# Nanobody mutations against a FliG domain-containing protein

The target was the flagellar motor switch protein FliG C-terminal domain-containing protein from Planctomycetota, possibly a single domain of it.

Target sequence: MTLEGSTPSSGTKSDETIQSFLAATGRDKKEILKLLLVMELTRDQVALLAPAVRDRSPRVCARVTSLLARNDLRDRFEEQLEGLKPGKVMILRSQFEKLHRNDDQKDKDSD

Starting nanobody, numbered sequentially along the chain: EVQLVESGGGVVQPGGSLRLSCVASRITLSYSIIAWYRQTPGNQRDWLATIDEDGDTNYADSVKGRFTVSRDNAKNTVYLQMNSLRPEDTALYYCRDLFKNYWGQGTLVTVSS

The predicted pose of the binder on its target:
Amino acid sequence: MTLEGSTPSSGTKSDETIQSFLAATGRDKKEILKLLLVMELTRDQVALLAPAVRDRSPRVCARVTSLLARNDLRDRFEEQLEGLKPGKVMILRSQFEKLHRNDDQKDKDSD
Amino acid sequence: EVQLVESGGGVVQPGGSLRLSCVASRITLSYSIIAWYRQTPGNQRDWLATIDEDGDTNYADSVKGRFTVSRDNAKNTVYLQMNSLRPEDTALYYCRDLFKNYWGQGTLVTVSS
């Protein structure tokens, strides 16, 4: 299946892309996530991505953490931290708070 | 404060070319994922192209082969080269930092005979 049909706003296309992401590994997972980043996802759709906070890839973790922070999904983010080593939990929370703080900056959006 | 500023829009005939620029202050574009979008009145913004931290690019089918995104790190600028322009390319064009979710103000491209 190609991912070239990633036109924003279609619920069916977004849901298919989310399912492909969740099923993918390695390079494919990183590439599909880049498509998700450009799509207009609902808050409920972004919440489905939360398990990828636990991914082995630092890029996948960081990009998913950004999506959760932008959509004010702290509870879903925190759920993923259970059982992780304390040092990793500290790093992920720091990333979430930095990205959440930047996302609250409204001056660029209102210009 | 982060600012993204698009420029290079204008009026061009069908078949013509334009190069848009997206210049950033207070962020380094080579550390981010930058995307180009366009918007026509009454419609949502359409994604066109992305350039990531490694310089890898992706394109929407509607512009593949006609538009090229590139980056000049020395100028902290991302470009959108638009060739073979068509009337349906008429739109307000935006750059966006996908990681921090910052948008520019847009630059208008009009393709008309």

All structures and binding effects below came from computation, not from measurement.

## Trial 1: D52→E/R96→Y

Binder D52, in CDR2, formed a salt bridge with target K34, while R96, in CDR3, sat near the like charge of target R70. Predicted affinity fell. The mutant could not be placed reliably on the target, so neither mutation could be singled out.

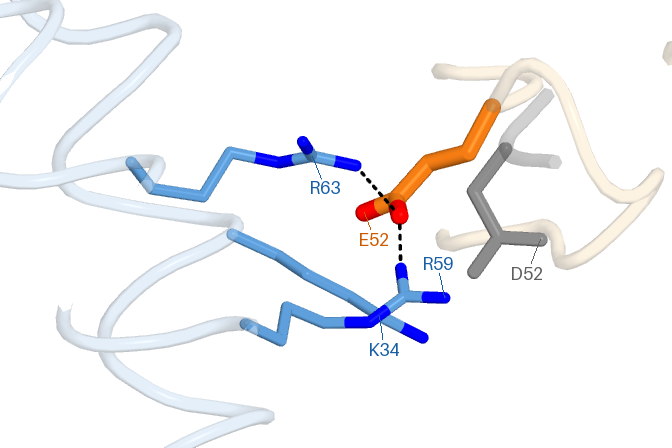
D52→E beside target K34, R59 and R63, with the old side chain gray, the new one orange and target residues blue. Only one of the repeated predictions is pictured each time, with dashes for its possible hydrogen bonds; the text follows the consensus of the predictions, so the two can differ.

## Trial 2: N58→D/R96→Y/Y102→V

In CDR2, N58 grazed target E31 and K34. R96 lay near target R70, and Y102, in CDR3, had no consistent partner. The predicted effect was strongly negative, and no dependable pose emerged. R96→Y was shared with the previous trial, making it a suspect despite its removal of a like-charge pair.

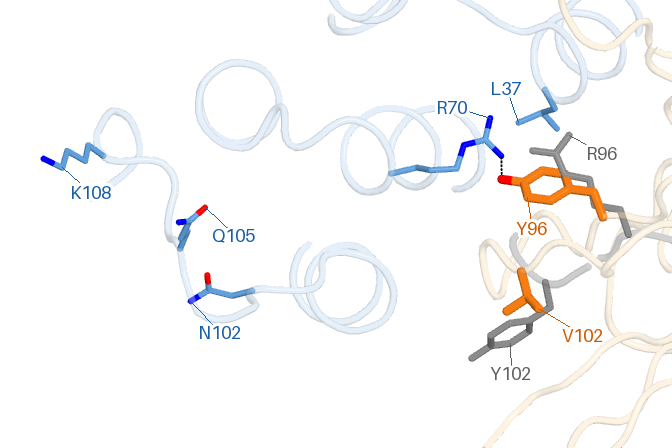
R96→Y/Y102→V with target L37, R70, N102, Q105 and K108.

## Trial 3: K100→R/N101→D

These CDR3 mutations replaced K100, close to the positive target K98, and N101, which rested against target R70. The mutant outperformed in silico and became the parent sequence.

In a shifted pose, R100 hydrogen-bonded to the backbone of target K98 and leaned on target L99, while D101 stayed against R70. Arginine's longer reach and aspartate's charge beside R70 could both have helped.

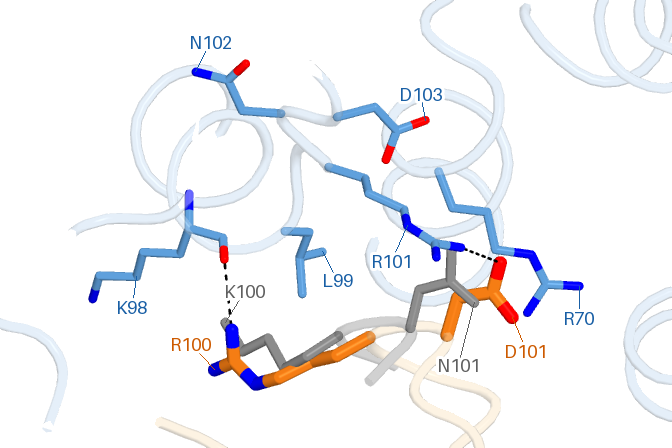
K100→R/N101→D near target R70, K98 and L99.

## Trial 4: I33→Q/L98→W/D101→Y

I33, in CDR1, lay against target R63. L98, in CDR3, contacted target V38 and made a backbone hydrogen bond to target R70, which D101 also touched. The mutant was predicted to bind much more weakly. Its placement was uncertain, though two added aromatic rings may have crowded the interface.

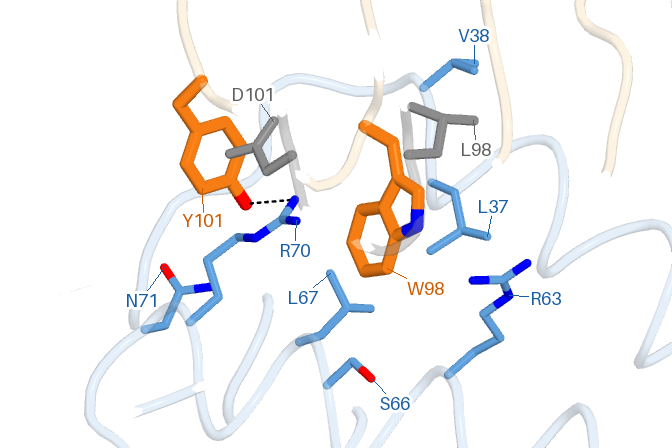
L98→W/D101→Y among target L37, V38, R63 and R70.

## Trial 5: S30→G/F99→Y/D101→N

S30, in CDR1, made no lasting contact. F99, in CDR3, rested on target S66 and L99, and D101 on target R70. Predicted affinity was essentially unchanged, and the parent sequence was retained.

As the pose shifted, Y99 contacted and hydrogen-bonded to target R63, and binder L98 gained a backbone hydrogen bond to target S66. N101 still touched R70 and G30 stayed free. Losing the charge at 101 may have offset the new bonds.

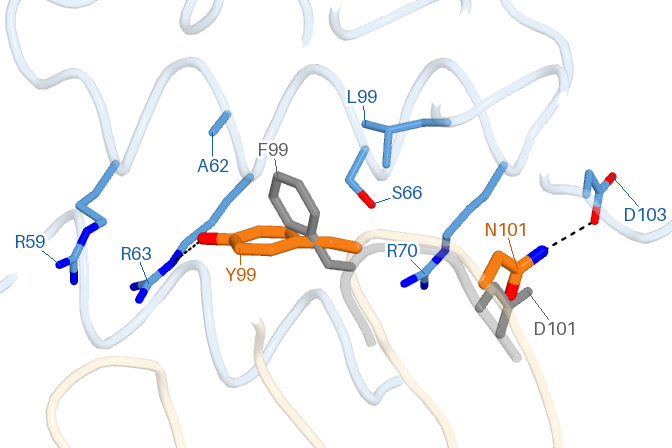
F99→Y/D101→N near target R63, S66, R70 and L99.

## Trial 6: F99→R/D101→A/Y102→R

F99 contacted target S66 and L99, D101 met target R70, and Y102 brushed target K106. The predicted effect was negative.

R102 formed a salt bridge with target D104, but R99 and A101 made only glancing contacts, and the shifted binder lost R100's bond to the target K98 backbone. One new ion pair apparently could not repay the looser packing.

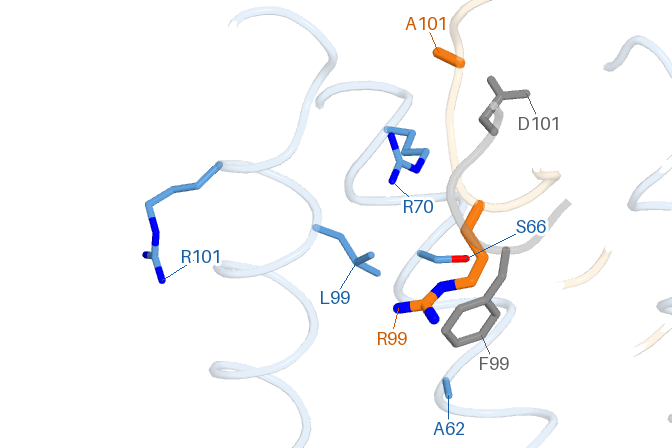
F99→R/D101→A with target S66, R70 and L99.

## Trial 7: R26→H/D54→Q

R26, in CDR1, had no regular partner, whereas D54, in CDR2, formed a salt bridge with target R59. This pair underperformed in silico.

H26 remained out of contact. Q54 lay against R59 and hydrogen-bonded to it, but the pose moved and R100 lost its bond to target K98. A neutral amide was probably a poorer partner for arginine than a carboxylate.

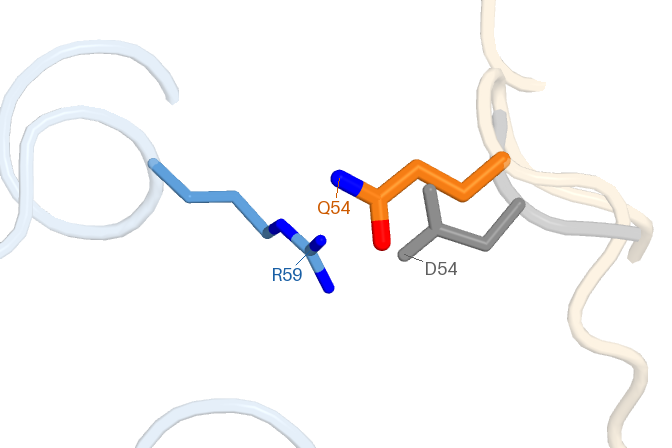
D54→Q beside target R59.

## Trial 8: I33→W/T50→F

I33 sat against target R63, and T50, in CDR2, lightly touched target V38. Predicted affinity fell sharply. No trustworthy pose was found; two large rings may simply have exceeded the space available.

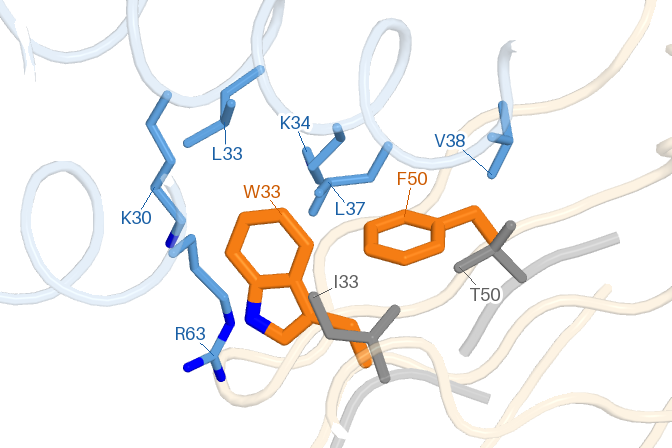
I33→W/T50→F facing target K34, L37, V38 and R63.

## Trial 9: Y31→L/N58→D/F99→Y

Y31, in CDR1, lacked a steady contact, N58 skimmed target K34, and F99 rested on target S66 and L99. The mutant was predicted to bind much more tightly and became the parent sequence.

D58 formed a salt bridge with K34, despite the nearby target E31. Y99 settled against target R63 and S66, with a backbone hydrogen bond to S66. In the shifted pose, binder L98 also bonded to S66 and reached target L37, while L31 stayed unengaged. The new bridge and closer CDR3 fit plausibly worked together, since N58→D and F99→Y had brought no net gain in their earlier combinations.

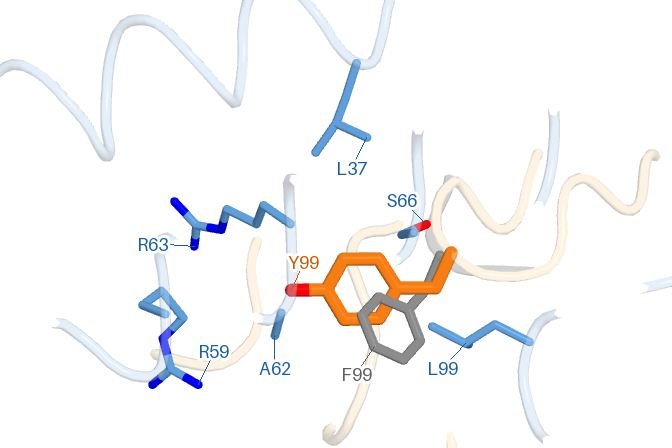
F99→Y among target L37, R63, S66 and L99.

## Trial 10: D52→L/Y99→F/Y102→F

D52 bridged target K34 and R63 while lying near target E31. Y99 engaged target R63 and S66, and Y102 touched target R101. The mutant underperformed badly in silico.

L52 still touched K34 and R63 but could not pair with their charges. F99 returned to target S66 and L99, and F102 lost contact. The shift cost binder D58 its bridge and L98 its contact with target V38. New salt bridges from binder D54, D56 and R96 evidently did not compensate.

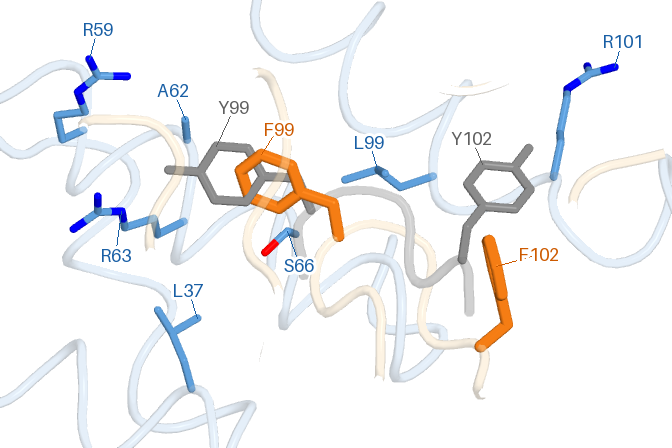
Y99→F/Y102→F with target R63, S66, L99 and R101.

## Trial 11: T28→Q/D101→N

T28, in CDR1, had no stable contact. Binder D101 lay against target R70 and made a backbone hydrogen bond to target R101. Predicted affinity dropped.

Q28 found no partner, and N101 kept the R70 contact without the hydrogen bond. That loss, along with the missing negative charge, was the likeliest cause.

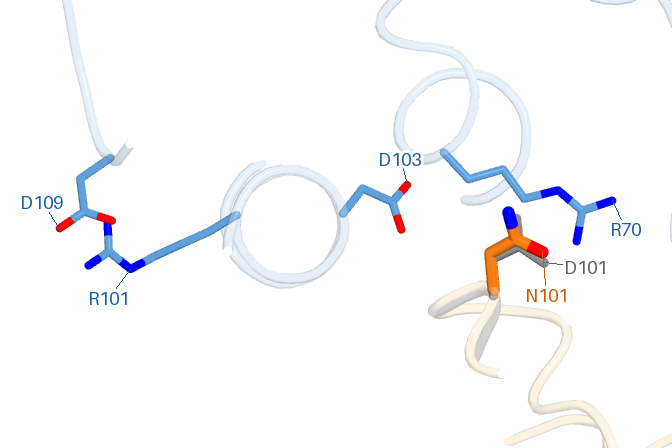
D101→N near target R70 and R101.

## Trial 12: T28→Q/S32→E

Neither of these CDR1 residues touched the target consistently. The predicted effect was positive, and the mutant became the parent sequence.

E32 formed a salt bridge with target K98, while Q28 remained free. The pose shifted, bringing Y99 against target A62 and R100 against K98, although binder Y37 lost its hydrogen bond to the target V38 backbone, and L98 and Y99 lost theirs to target S66. The new bridge probably drove the gain, perhaps also easing repulsion between R100 and K98.

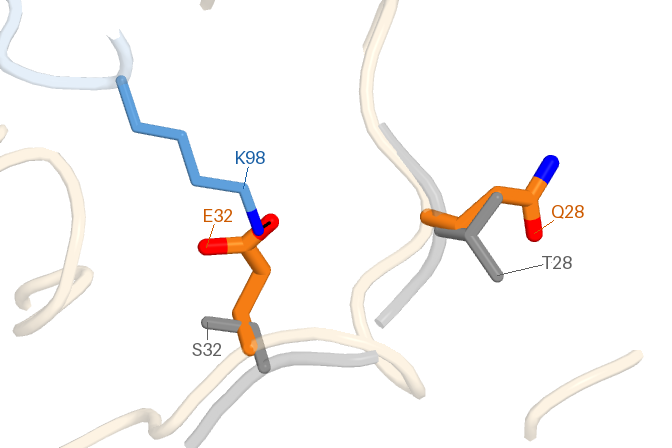
T28→Q/S32→E with target K98.

## Trial 13: I33→R/Y99→D

I33 contacted target R63, and Y99 lay across target A62, R63 and S66. The mutant was predicted to bind far more weakly.

R33 put a positive charge against R63, and D99 made only faint contacts. The binder moved, gaining framework contacts with target V38 and E40 but losing the E32 bridge and D52's packing against target K34. Repulsion and the missing ring probably both contributed.

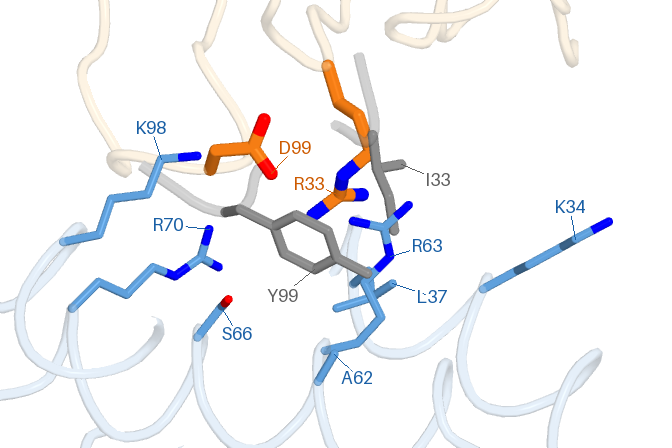
I33→R/Y99→D near target A62, R63 and S66.

## Trial 14: Y99→S/Y102→F

Y99 covered target A62, R63 and S66, while Y102 just reached target H100. Predicted affinity fell steeply.

In the shifted pose, S99 only brushed target S66 and L99, and F102 had no steady partner. Serine was probably too small to fill the ring's place.

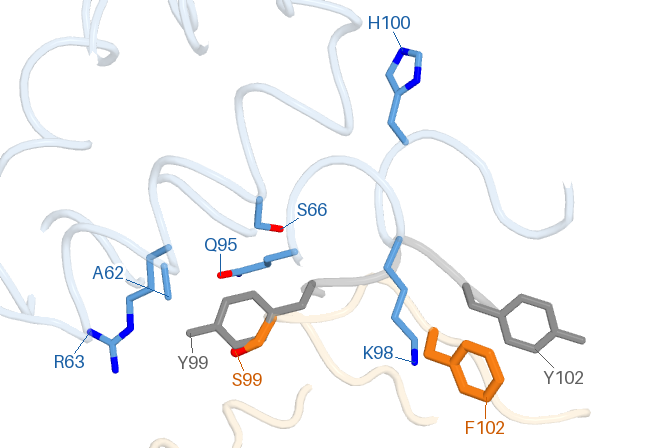
Y99→S/Y102→F with target A62, R63, S66 and H100.

## Trial 15: D52→L/R96→L/Y102→F

D52 paired with target K34 and R63, R96 sat near target R70, and Y102 grazed target H100. The predicted effect was heavily negative, with no reliable pose. Leucine could not have preserved D52's two salt bridges, but the three mutations could not be separated.

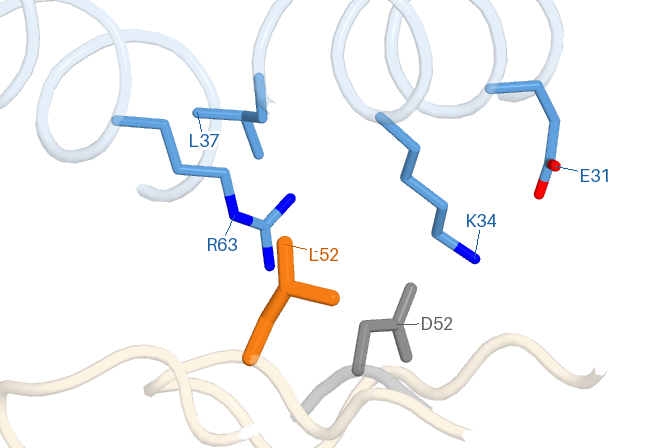
D52→L among target E31, K34, L37 and R63.

## Trial 16: E32→P/Y99→Q/D101→I

E32 bridged target K98, Y99 lay over target A62, R63 and S66, and D101 met target R70. This combination greatly underperformed in silico.

P32 scarcely touched R70. Q99 and I101 made backbone hydrogen bonds to target N71, and I101 reached target R43. D52 lost its R63 bridge and R100 left K98. Removing two acids and a ring had apparently let the binder slide.

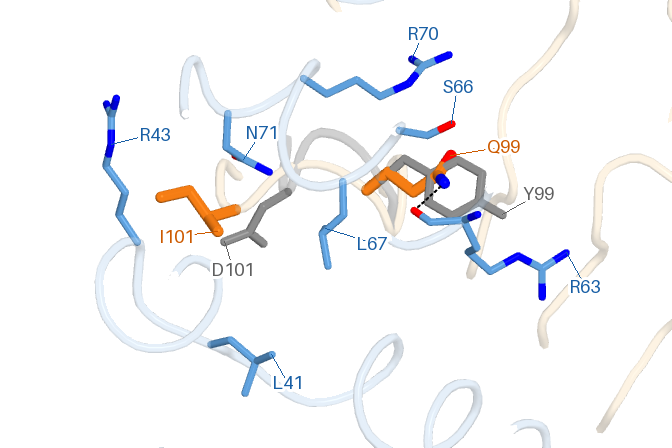
Y99→Q/D101→I near target R43, R70 and N71, with the old binder laid onto the new pose.

## Trial 17: L98→V/Y99→F

L98 touched target V38 and hydrogen-bonded through its backbone to target R70, while Y99 contacted target A62, R63 and S66. Binding was predicted to be much weaker.

V98 kept the hydrogen bond but traded V38 for target L37, and F99 contacted target L37, R63, S66 and L67. The shift gave binder D56 a bridge to target K34 but broke E32's bridge and D52's packing on K34. These losses may have mattered, though the contacts did not fully explain so large a drop.

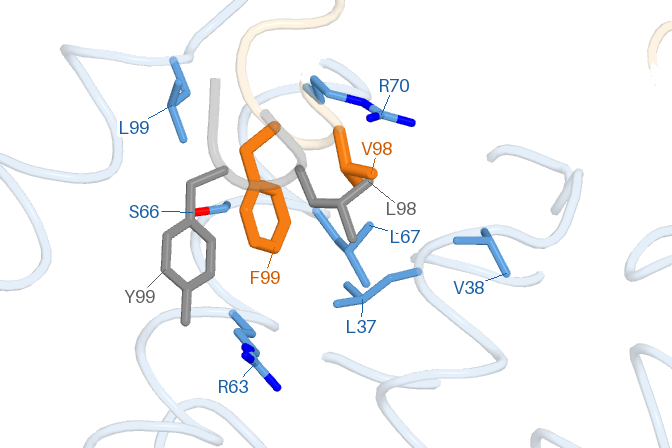
L98→V/Y99→F among target L37, V38, R63, S66 and L67.

## Trial 18: D54→G/L98→Y

D54 paired with target R59, and L98 engaged target V38 and R70. Predicted affinity declined sharply, and the pose was unresolved. Glycine removed a charged partner for R59, and tyrosine may have been too bulky at 98.

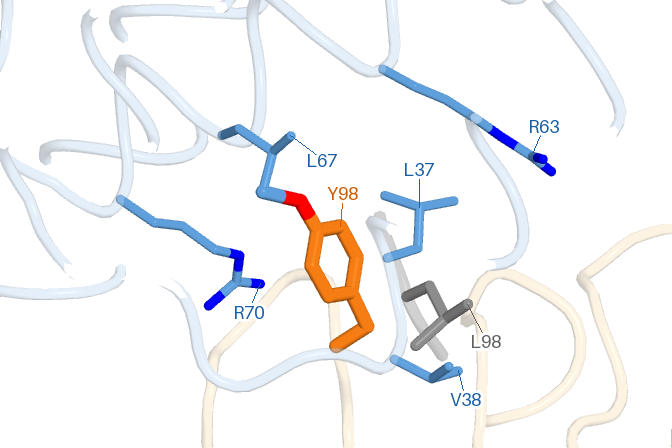
L98→Y with target L37, V38, R63, L67 and R70.

## Trial 19: D52→N/D101→L

D52 bridged target K34 and R63, and D101 rested against target R70. The predicted effect was negative.

The binder adopted a different pose, with N52 in marginal contact with R63 and L101 against target R43 and N71. The two acids had probably helped hold the earlier orientation.

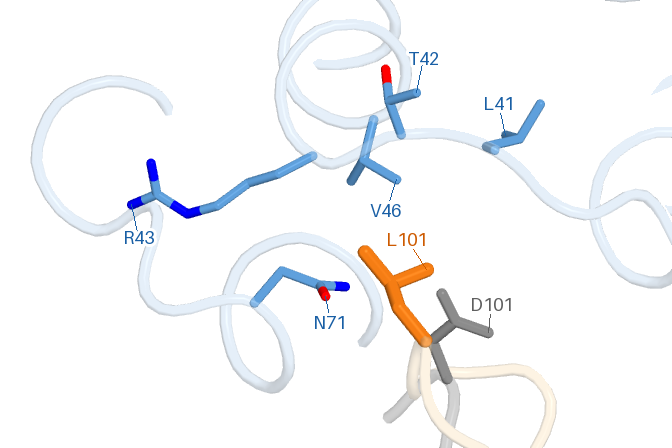
D101→L near target R43 and N71, with the old binder laid onto the new pose.

## Final design and target preferences

The best design came from trial 12 and carried T28→Q/Y31→L/S32→E/N58→D/F99→Y/K100→R/N101→D. It far outperformed the start in silico, with a confidently modelled interface.

Final sequence: EVQLVESGGGVVQPGGSLRLSCVASRIQLSLEIIAWYRQTPGNQRDWLATIDEDGDTDYADSVKGRFTVSRDNAKNTVYLQMNSLRPEDTALYYCRDLYRDYWGQGTLVTVSS

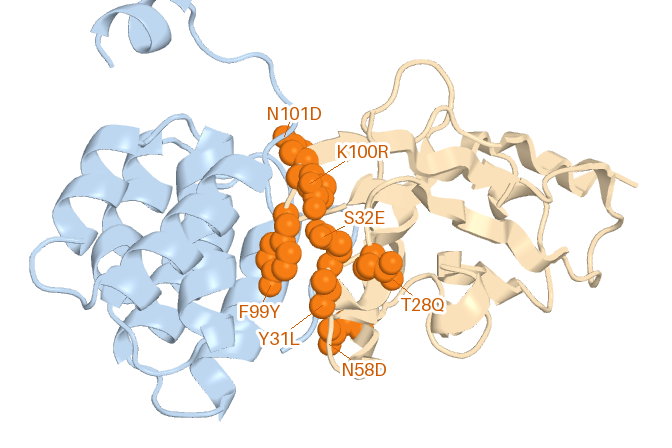
The final complex, with the target pale blue, the binder pale orange and side chains that differ from the start as orange spheres.

The predictions favored acidic side chains facing the target's basic helical surface. Binder D52 paired with target K34 and R63, E53 with R59 and R63, D54 with R59, D58 with K34 and E32 with K98, while D101 lay against R70.

They also favored closely fitted packing: binder I33 against target R63, W47 and L98 against V38, and a tyrosine at 99 across A62, R63 and S66. Binder R100 added contact with target K98 and a backbone hydrogen bond with target H100.

The modelled results argued against neutralizing the acids at 52, 54 and 101, adding bulk at 33, 50 or 98, placing a positive charge at 33, or removing the ring at 99. Every mutant that replaced R96 also underperformed, despite its like charge near target R70. Because mutations were always combined, these preferences remained inferences.